Engineer: The target is a phage tail assembly chaperone from Pseudomonas, possibly just one domain of it. Our starting point is a 79-residue minibinder.

Target: MNSFARAQARWDNMQPDDDSGHEEAARVWIENTAENLMRGCDLVIRRRFSSPIVVEYSAYLNAVQLHLNQRQIDGEDNEDFFAQLVIAAITGGPVKTFGEALLGEGETSMGKLFDIAVALVEPHAEAGLQAEAEDAEL

Starting binder: SSEEFEELKKRFKKEIDEALEELKKGASKKEIREKLADIFAKYLERLGEIIKNDPELWQRFLEFLIEILVEIYRVFKEN

In silico complex, binder last:
Amino acid sequence: MNSFARAQARWDNMQPDDDSGHEEAARVWIENTAENLMRGCDLVIRRRFSSPIVVEYSAYLNAVQLHLNQRQIDGEDNEDFFAQLVIAAITGGPVKTFGEALLGEGETSMGKLFDIAVALVEPHAEAGLQAEAEDAEL
Amino acid sequence: SSEEFEELKKRFKKEIDEALEELKKGASKKEIREKLADIFAKYLERLGEIIKNDPELWQRFLEFLIEILVEIYRVFKEN
């Protein structure tokens, strides 16, 4: 957003601050939280006057399972090396080839696994940022 | 069997850890990537066959594979 458009958005926007700073904070929170979920850590968001939001690691594993099920139905996706590796392991396919592809440079080997974690935590970014702000007030 | 499944996971993890230690000691990423793919080829086909015939093991396999991949990613990122 250029400086003129940002100034116009501030006058027309009911939010209190520059959206670019909030968007960056949300992006950082999502990335960190998705990585923690992939490590096996449950997401627990505690805010004042609200019930906790919980995304369990088991929900992540279930989401990965559903993704793999869908890949078997829809067929190959040549950018989904994780699914290709798993399917190759089950079917006796070219495990080494897909292993090399998954471990390759550029697009990280974690691509689809990370995307799945992001999808689970992203809807909660606003609540997560609120909880961090509340903790900082102590 | 469950016993064979757990033994294969243990050997797989051990070989992965050994390859990652070589990376930490200065081996090239390209060399270690190829070695890791060889280790995948050595173990994943047999593990896949076991879980195909015993669906109860599927969740344990998936959790284990994700753990392995997350560990590899972190070590590569750090070195």

Where is the site?

Analyst: Binder helices 2 and 3 cover a largely helical, hydrophobic surface that includes target F82, L85, V86, L102 and L103, bordered by the charged R39 and K96. All structures and binding outcomes here are computed predictions, not measurements. Each set of binder mutations is compared with the working design, the best so far, and is kept only if it ranks higher.

Engineer: What about L36->F + F40->W? In helix 2, L36 touches target L103, and F40 meets target L85, G99 and L103.

Analyst: The design ranks far lower. F36 still reaches L103, but W40 loses it, and binder A41 and L44 also lose contacts. The extra bulk may disturb a close fit.

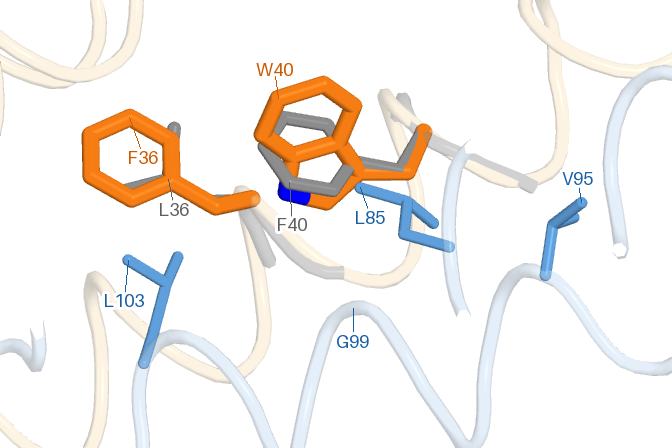
L36->F and F40->W near target L85, V95, G99 and L103, with old side chains gray, new ones orange and target residues blue. These views use one predicted model apiece and draw its polar contacts as dashes; the text follows the consensus of the predictions, so the two can differ.

Engineer: And E67->Q + R74->D, in helix 3? E67 has no steady partner, and R74 lies against target R39.

Analyst: This ranks higher and becomes the working design. Q67 touches R39 and hydrogen-bonds to target Y57 and the M38 backbone, while D74 forms a salt bridge with R39. Replacing repulsion with attraction probably helps, though either mutation could be responsible.

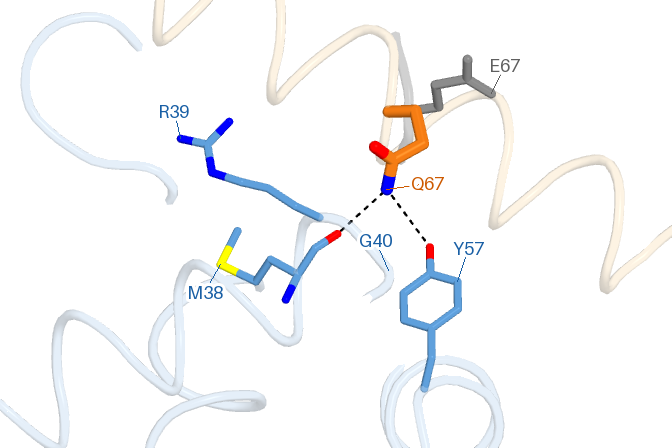
E67->Q with target M38, R39, G40 and Y57.

Engineer: How does A41->E + E49->D + E63->R fare? A41 touches target K96, E49 grazes target A89, and E63 rests on target Y57 and L61.

Analyst: The ranking hardly moves. Each keeps its partners, and E41 gains no salt bridge, so charge seems to matter little here.

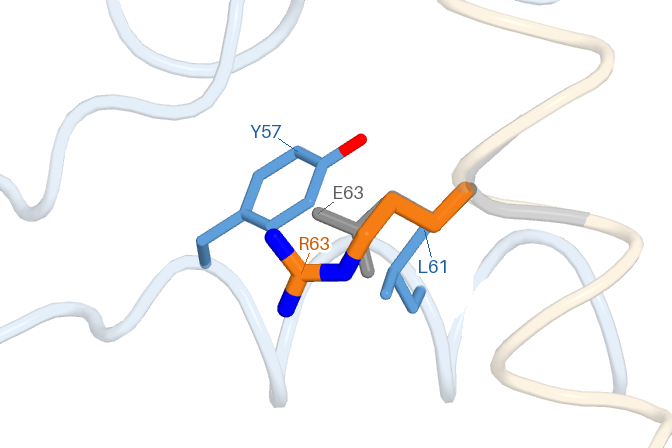
E63->R beside target Y57 and L61.

Engineer: Take K42->E + Q59->H + V70->L. K42 has no steady contact, Q59 hydrogen-bonds to target N62 and Q65, and V70 touches target M38 and R39.

Analyst: It ranks higher, so it is the new working design. E42 stays unengaged, H59 keeps the Q65 bond while lying against target L61 and N62, and L70 extends to target M110. Fuller packing is a plausible reason, but the credit can't be divided.

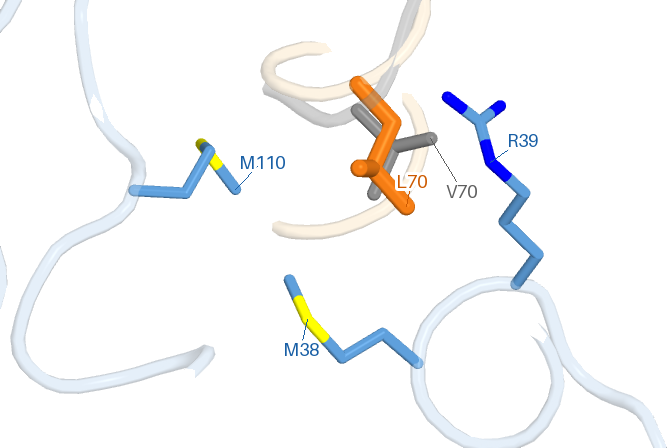
V70->L among target M38, R39 and M110.

Engineer: What of E63->S + L69->I + D74->S? E63 meets target Y57 and L61, L69 meets target F82, L102 and M110, and D74 pairs with target R39.

Analyst: It comes out level. S63 hydrogen-bonds to Y57, I69 keeps its partners, and S74 gives up the salt bridge. That bridge may be dispensable, or new backbone hydrogen bonds from binder Y73 may compensate.

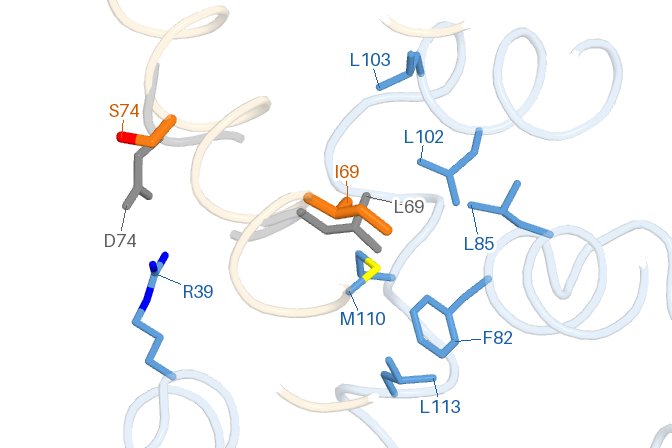
L69->I and D74->S with target R39, F82, L102 and M110.

Engineer: Consider E49->D + L69->F. E49 skims target A89, and L69 sits among target F82, L102 and M110.

Analyst: There is no real change. D49 has no steady partner, and F69 trades F82 for target G106 and L113. This spot apparently accepts several hydrophobic shapes.

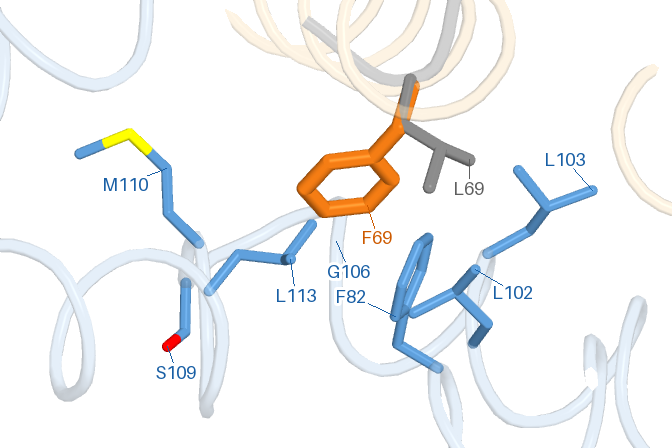
L69->F near target F82, L102, G106, M110 and L113.

Engineer: And L65->K + L69->G + Y73->F? L65 and L69 both contact target F82, and Y73 touches target E107.

Analyst: That design falls far lower, and its placement is too uncertain to read contacts from. Lysine probably brings charge into a hydrophobic patch, while glycine removes packing and can weaken the helix.

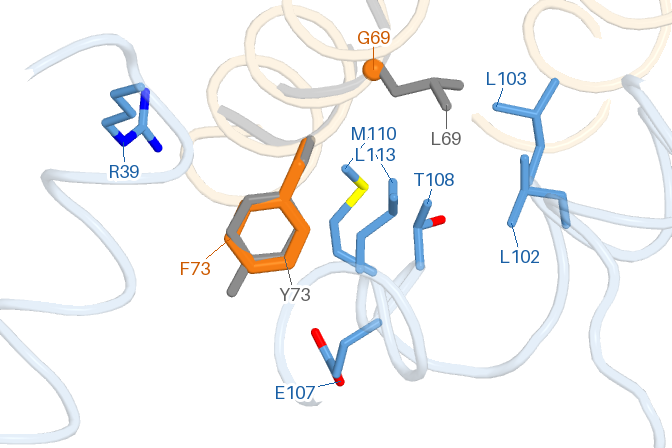
Y73->F and L69->G, laid onto the working design's pose, near target L102, E107 and M110.

Engineer: How about G48->S + E63->K + L65->M? G48 brushes target A89 and I90, E63 meets target Y57 and L61, and L65 meets target F82.

Analyst: It ranks lower. S48 hydrogen-bonds to the A89 backbone and the other two keep their partners, but binder I51 loses I90 and I66 loses F82. Small shifts in packing may outweigh the new bond.

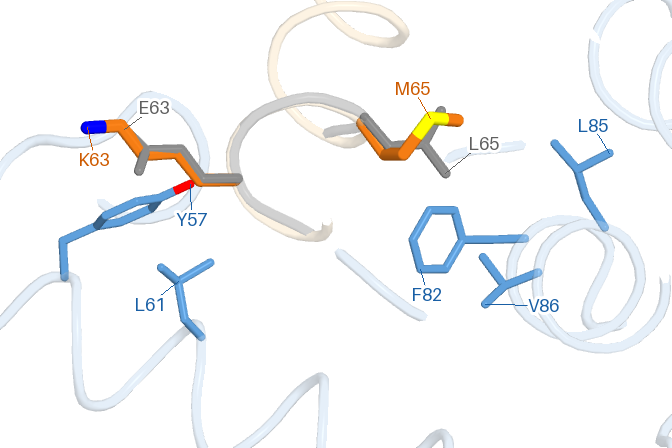
E63->K and L65->M with target Y57, L61 and F82.

Engineer: What does L36->F + L62->M do? L36 now only grazes target L103, and L62 contacts target V64, Q65 and L68.

Analyst: The ranking drops. F36 rests against L103, while M62 leaves V64 and Q65 for target F82 and V86. Both designs containing F36 rank lower, but it never appears alone.

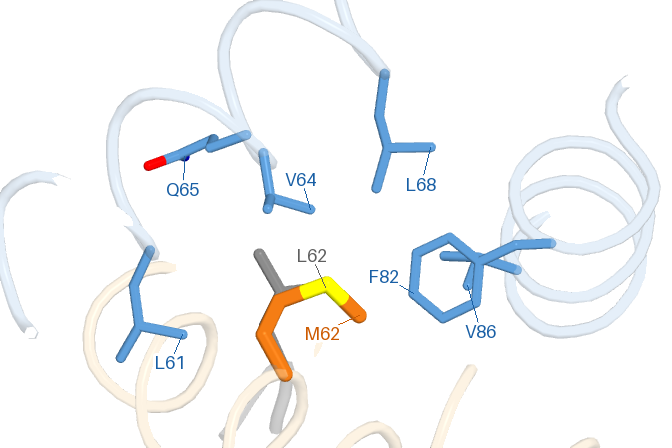
L62->M among target V64, Q65, L68, F82 and V86.

Engineer: Consider A41->R + E63->K + L70->Y. A41 touches target K96, E63 target Y57 and L61, and L70 target M38, R39 and M110.

Analyst: This matches the working design. R41 and Y70 keep their partners, and K63 keeps only Y57. Binder Q67 loses its hydrogen bonds while Y73 gains some, perhaps an even trade.

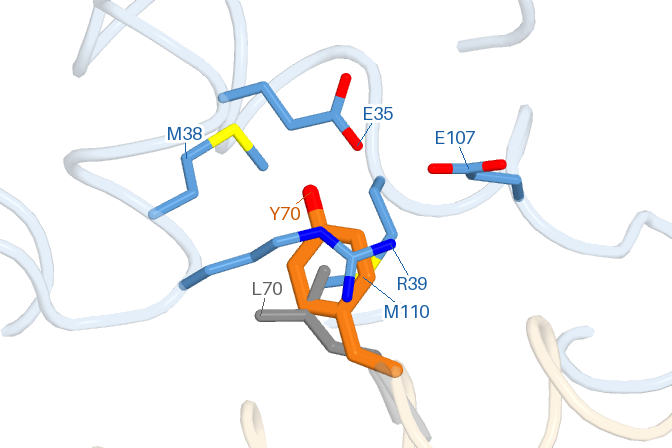
L70->Y beside target M38, R39 and M110.

Engineer: And R33->K + W58->M + E63->R? R33 touches target L103, W58 spans target Q65, V86 and I90, and E63 meets target Y57 and L61.

Analyst: It ranks about the same. K33 hydrogen-bonds to the L103 backbone, R63 keeps its partners, and M58 retains only Q65. The contacts don't explain why losing the tryptophan costs so little.

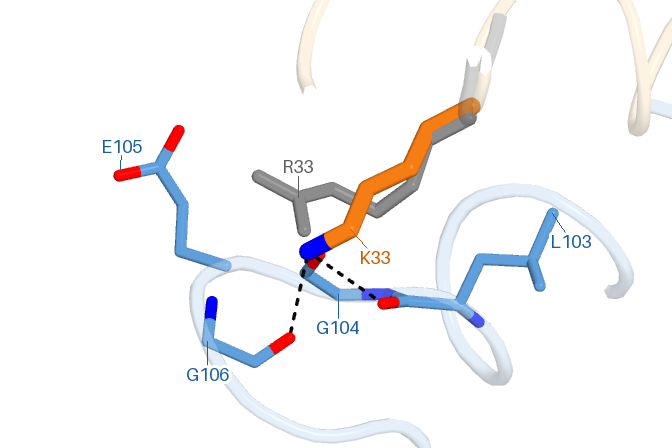
R33->K near target L103 and G104.

Engineer: What about Q67->E + L70->V? Q67 hydrogen-bonds to target M38 and Y57, and L70 meets target M38, R39 and M110.

Analyst: Restoring these starting residues ranks lower. E67 has no steady contact, and V70 reaches only R39. Glutamate cannot donate a hydrogen bond as glutamine can, and valine is shorter, so both may loosen this corner.

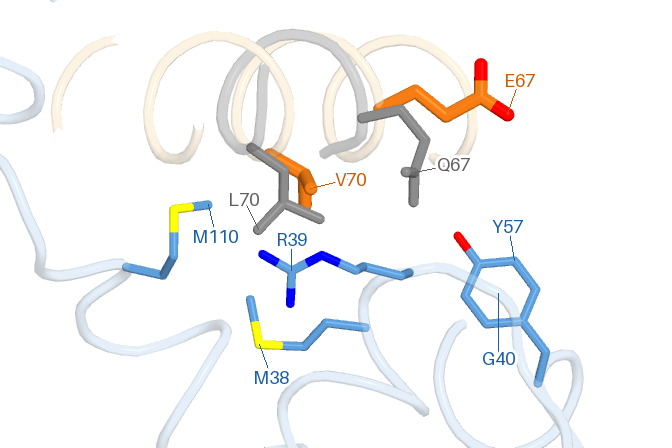
L70->V and Q67->E with target M38, R39, Y57 and M110.

Engineer: How does A41->L + E49->R + K52->L compare? A41 touches target K96, E49 skims target A89, and K52 hydrogen-bonds to the target I90 backbone.

Analyst: It holds level. L41 adds target V95, R49 has no steady partner, and L52 merely brushes I90. A gain and a loss could be cancelling.

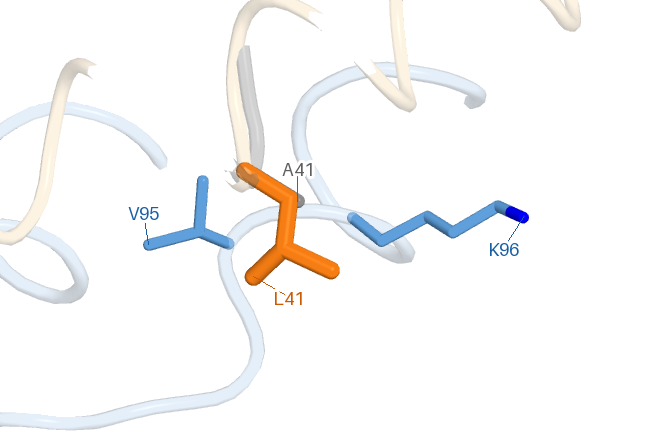
A41->L beside target V95 and K96.

Engineer: And just A41->L + E49->R, at those same contacts with target K96 and A89?

Analyst: Again the rank is essentially unchanged. L41 reaches V95, and R49 grazes A89. Keeping K52 makes no evident difference, so its hydrogen bond probably contributes little.

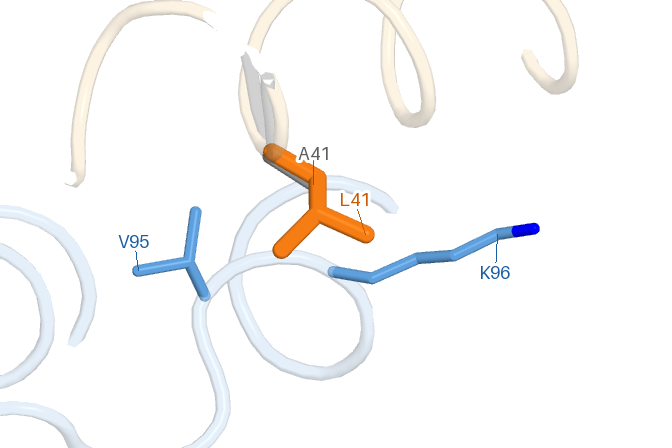
A41->L with target V95 and K96.

Engineer: Take A41->E + L44->W + Y73->T. A41 meets target K96, L44 target L85 and V95, and Y73 target E107.

Analyst: The result ranks lower, although W44 adds target A88, A89 and a hydrogen bond to the L85 backbone. E41 stays by K96, and T73 hydrogen-bonds to target T108. Binder E34 now lies near the like-charged target E100, which may hurt, as may the bulkier W44 or smaller T73.

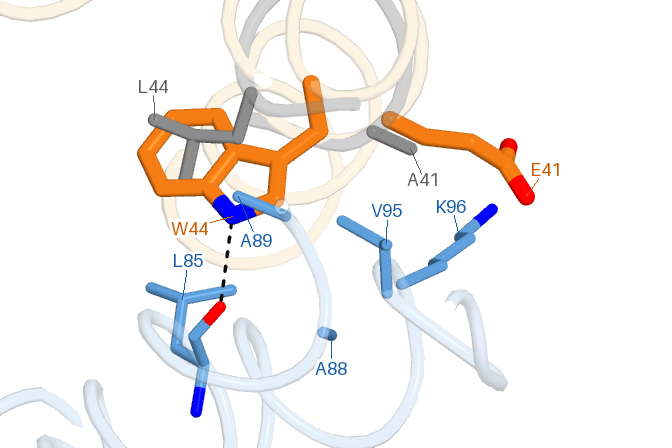
L44->W and A41->E near target L85, A88, A89, V95 and K96.

Engineer: What of H59->N + L65->W? H59 lies against target L61 and N62 and hydrogen-bonds to target Q65, while L65 touches target F82.

Analyst: It places lower. N59 only hydrogen-bonds to N62. W65 adds target L85, but binder I66 loses F82 and I72 loses target L103, so the large ring may displace its neighbours.

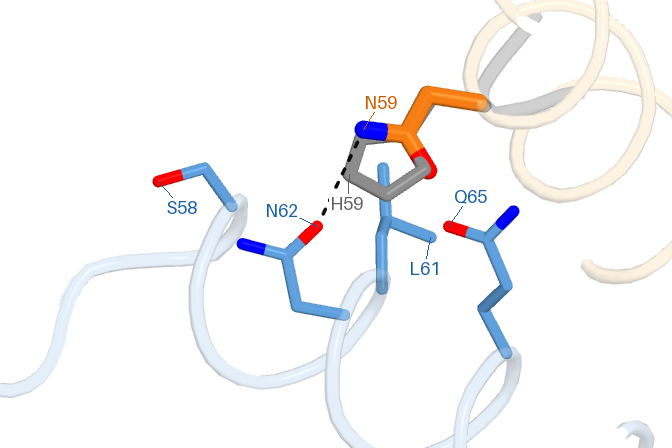
H59->N beside target L61, N62 and Q65.

Engineer: And W58->F + Q67->E + L70->P? W58 spans target Q65, V86 and I90, Q67 hydrogen-bonds to target M38 and Y57, and L70 meets target M38, R39 and M110.

Analyst: This one ranks lower. F58 loses I90, E67 has no steady partner, and P70 keeps only M110. Proline may also distort helix 3.

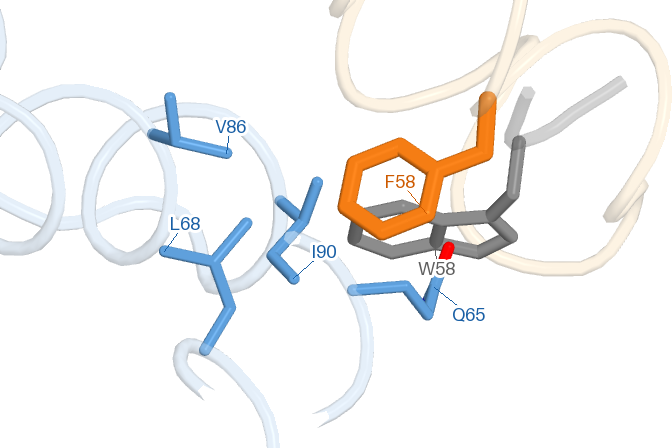
W58->F with target Q65, L68, V86 and I90.

Engineer: Which design is best overall?

Analyst: The one carrying K42->E + Q59->H + E67->Q + V70->L + R74->D. It ranks higher than the start, with a confidently predicted interface.

Final binder: SSEEFEELKKRFKKEIDEALEELKKGASKKEIREKLADIFAEYLERLGEIIKNDPELWHRFLEFLIQILLEIYDVFKEN

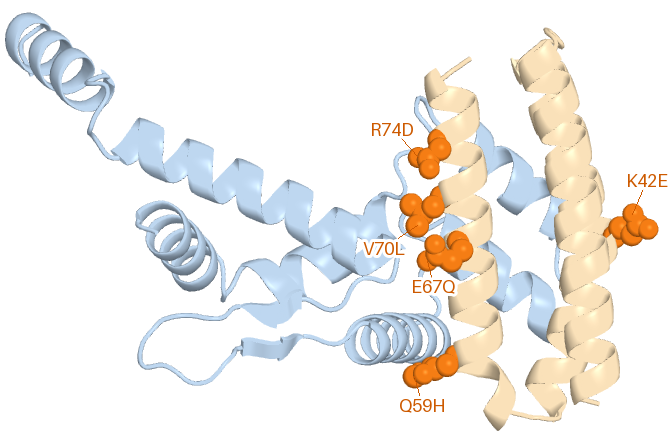
The final complex, with the target pale blue, the binder pale orange and side chains that differ from the start as orange spheres.

Engineer: So what does this target want?

Analyst: The predictions favor a hydrophobic core of binder F40, L44, L62, L65, I66 and L69 over target V64, F82, L85, L102 and L103. Position 69 also accepts isoleucine or phenylalanine. Near target M38 and R39, they favor glutamine at binder 67, a sizeable side chain such as leucine at 70, and aspartate or serine rather than arginine at 74. H59 suits the edge by target Q65, while binder 41, 49, 52 and 63 tolerate variety.

With the caution that mutations come in groups, the predictions argue against tryptophan at 40, 44 or 65, phenylalanine at 36, charge or glycine in the core, and proline in helix 3.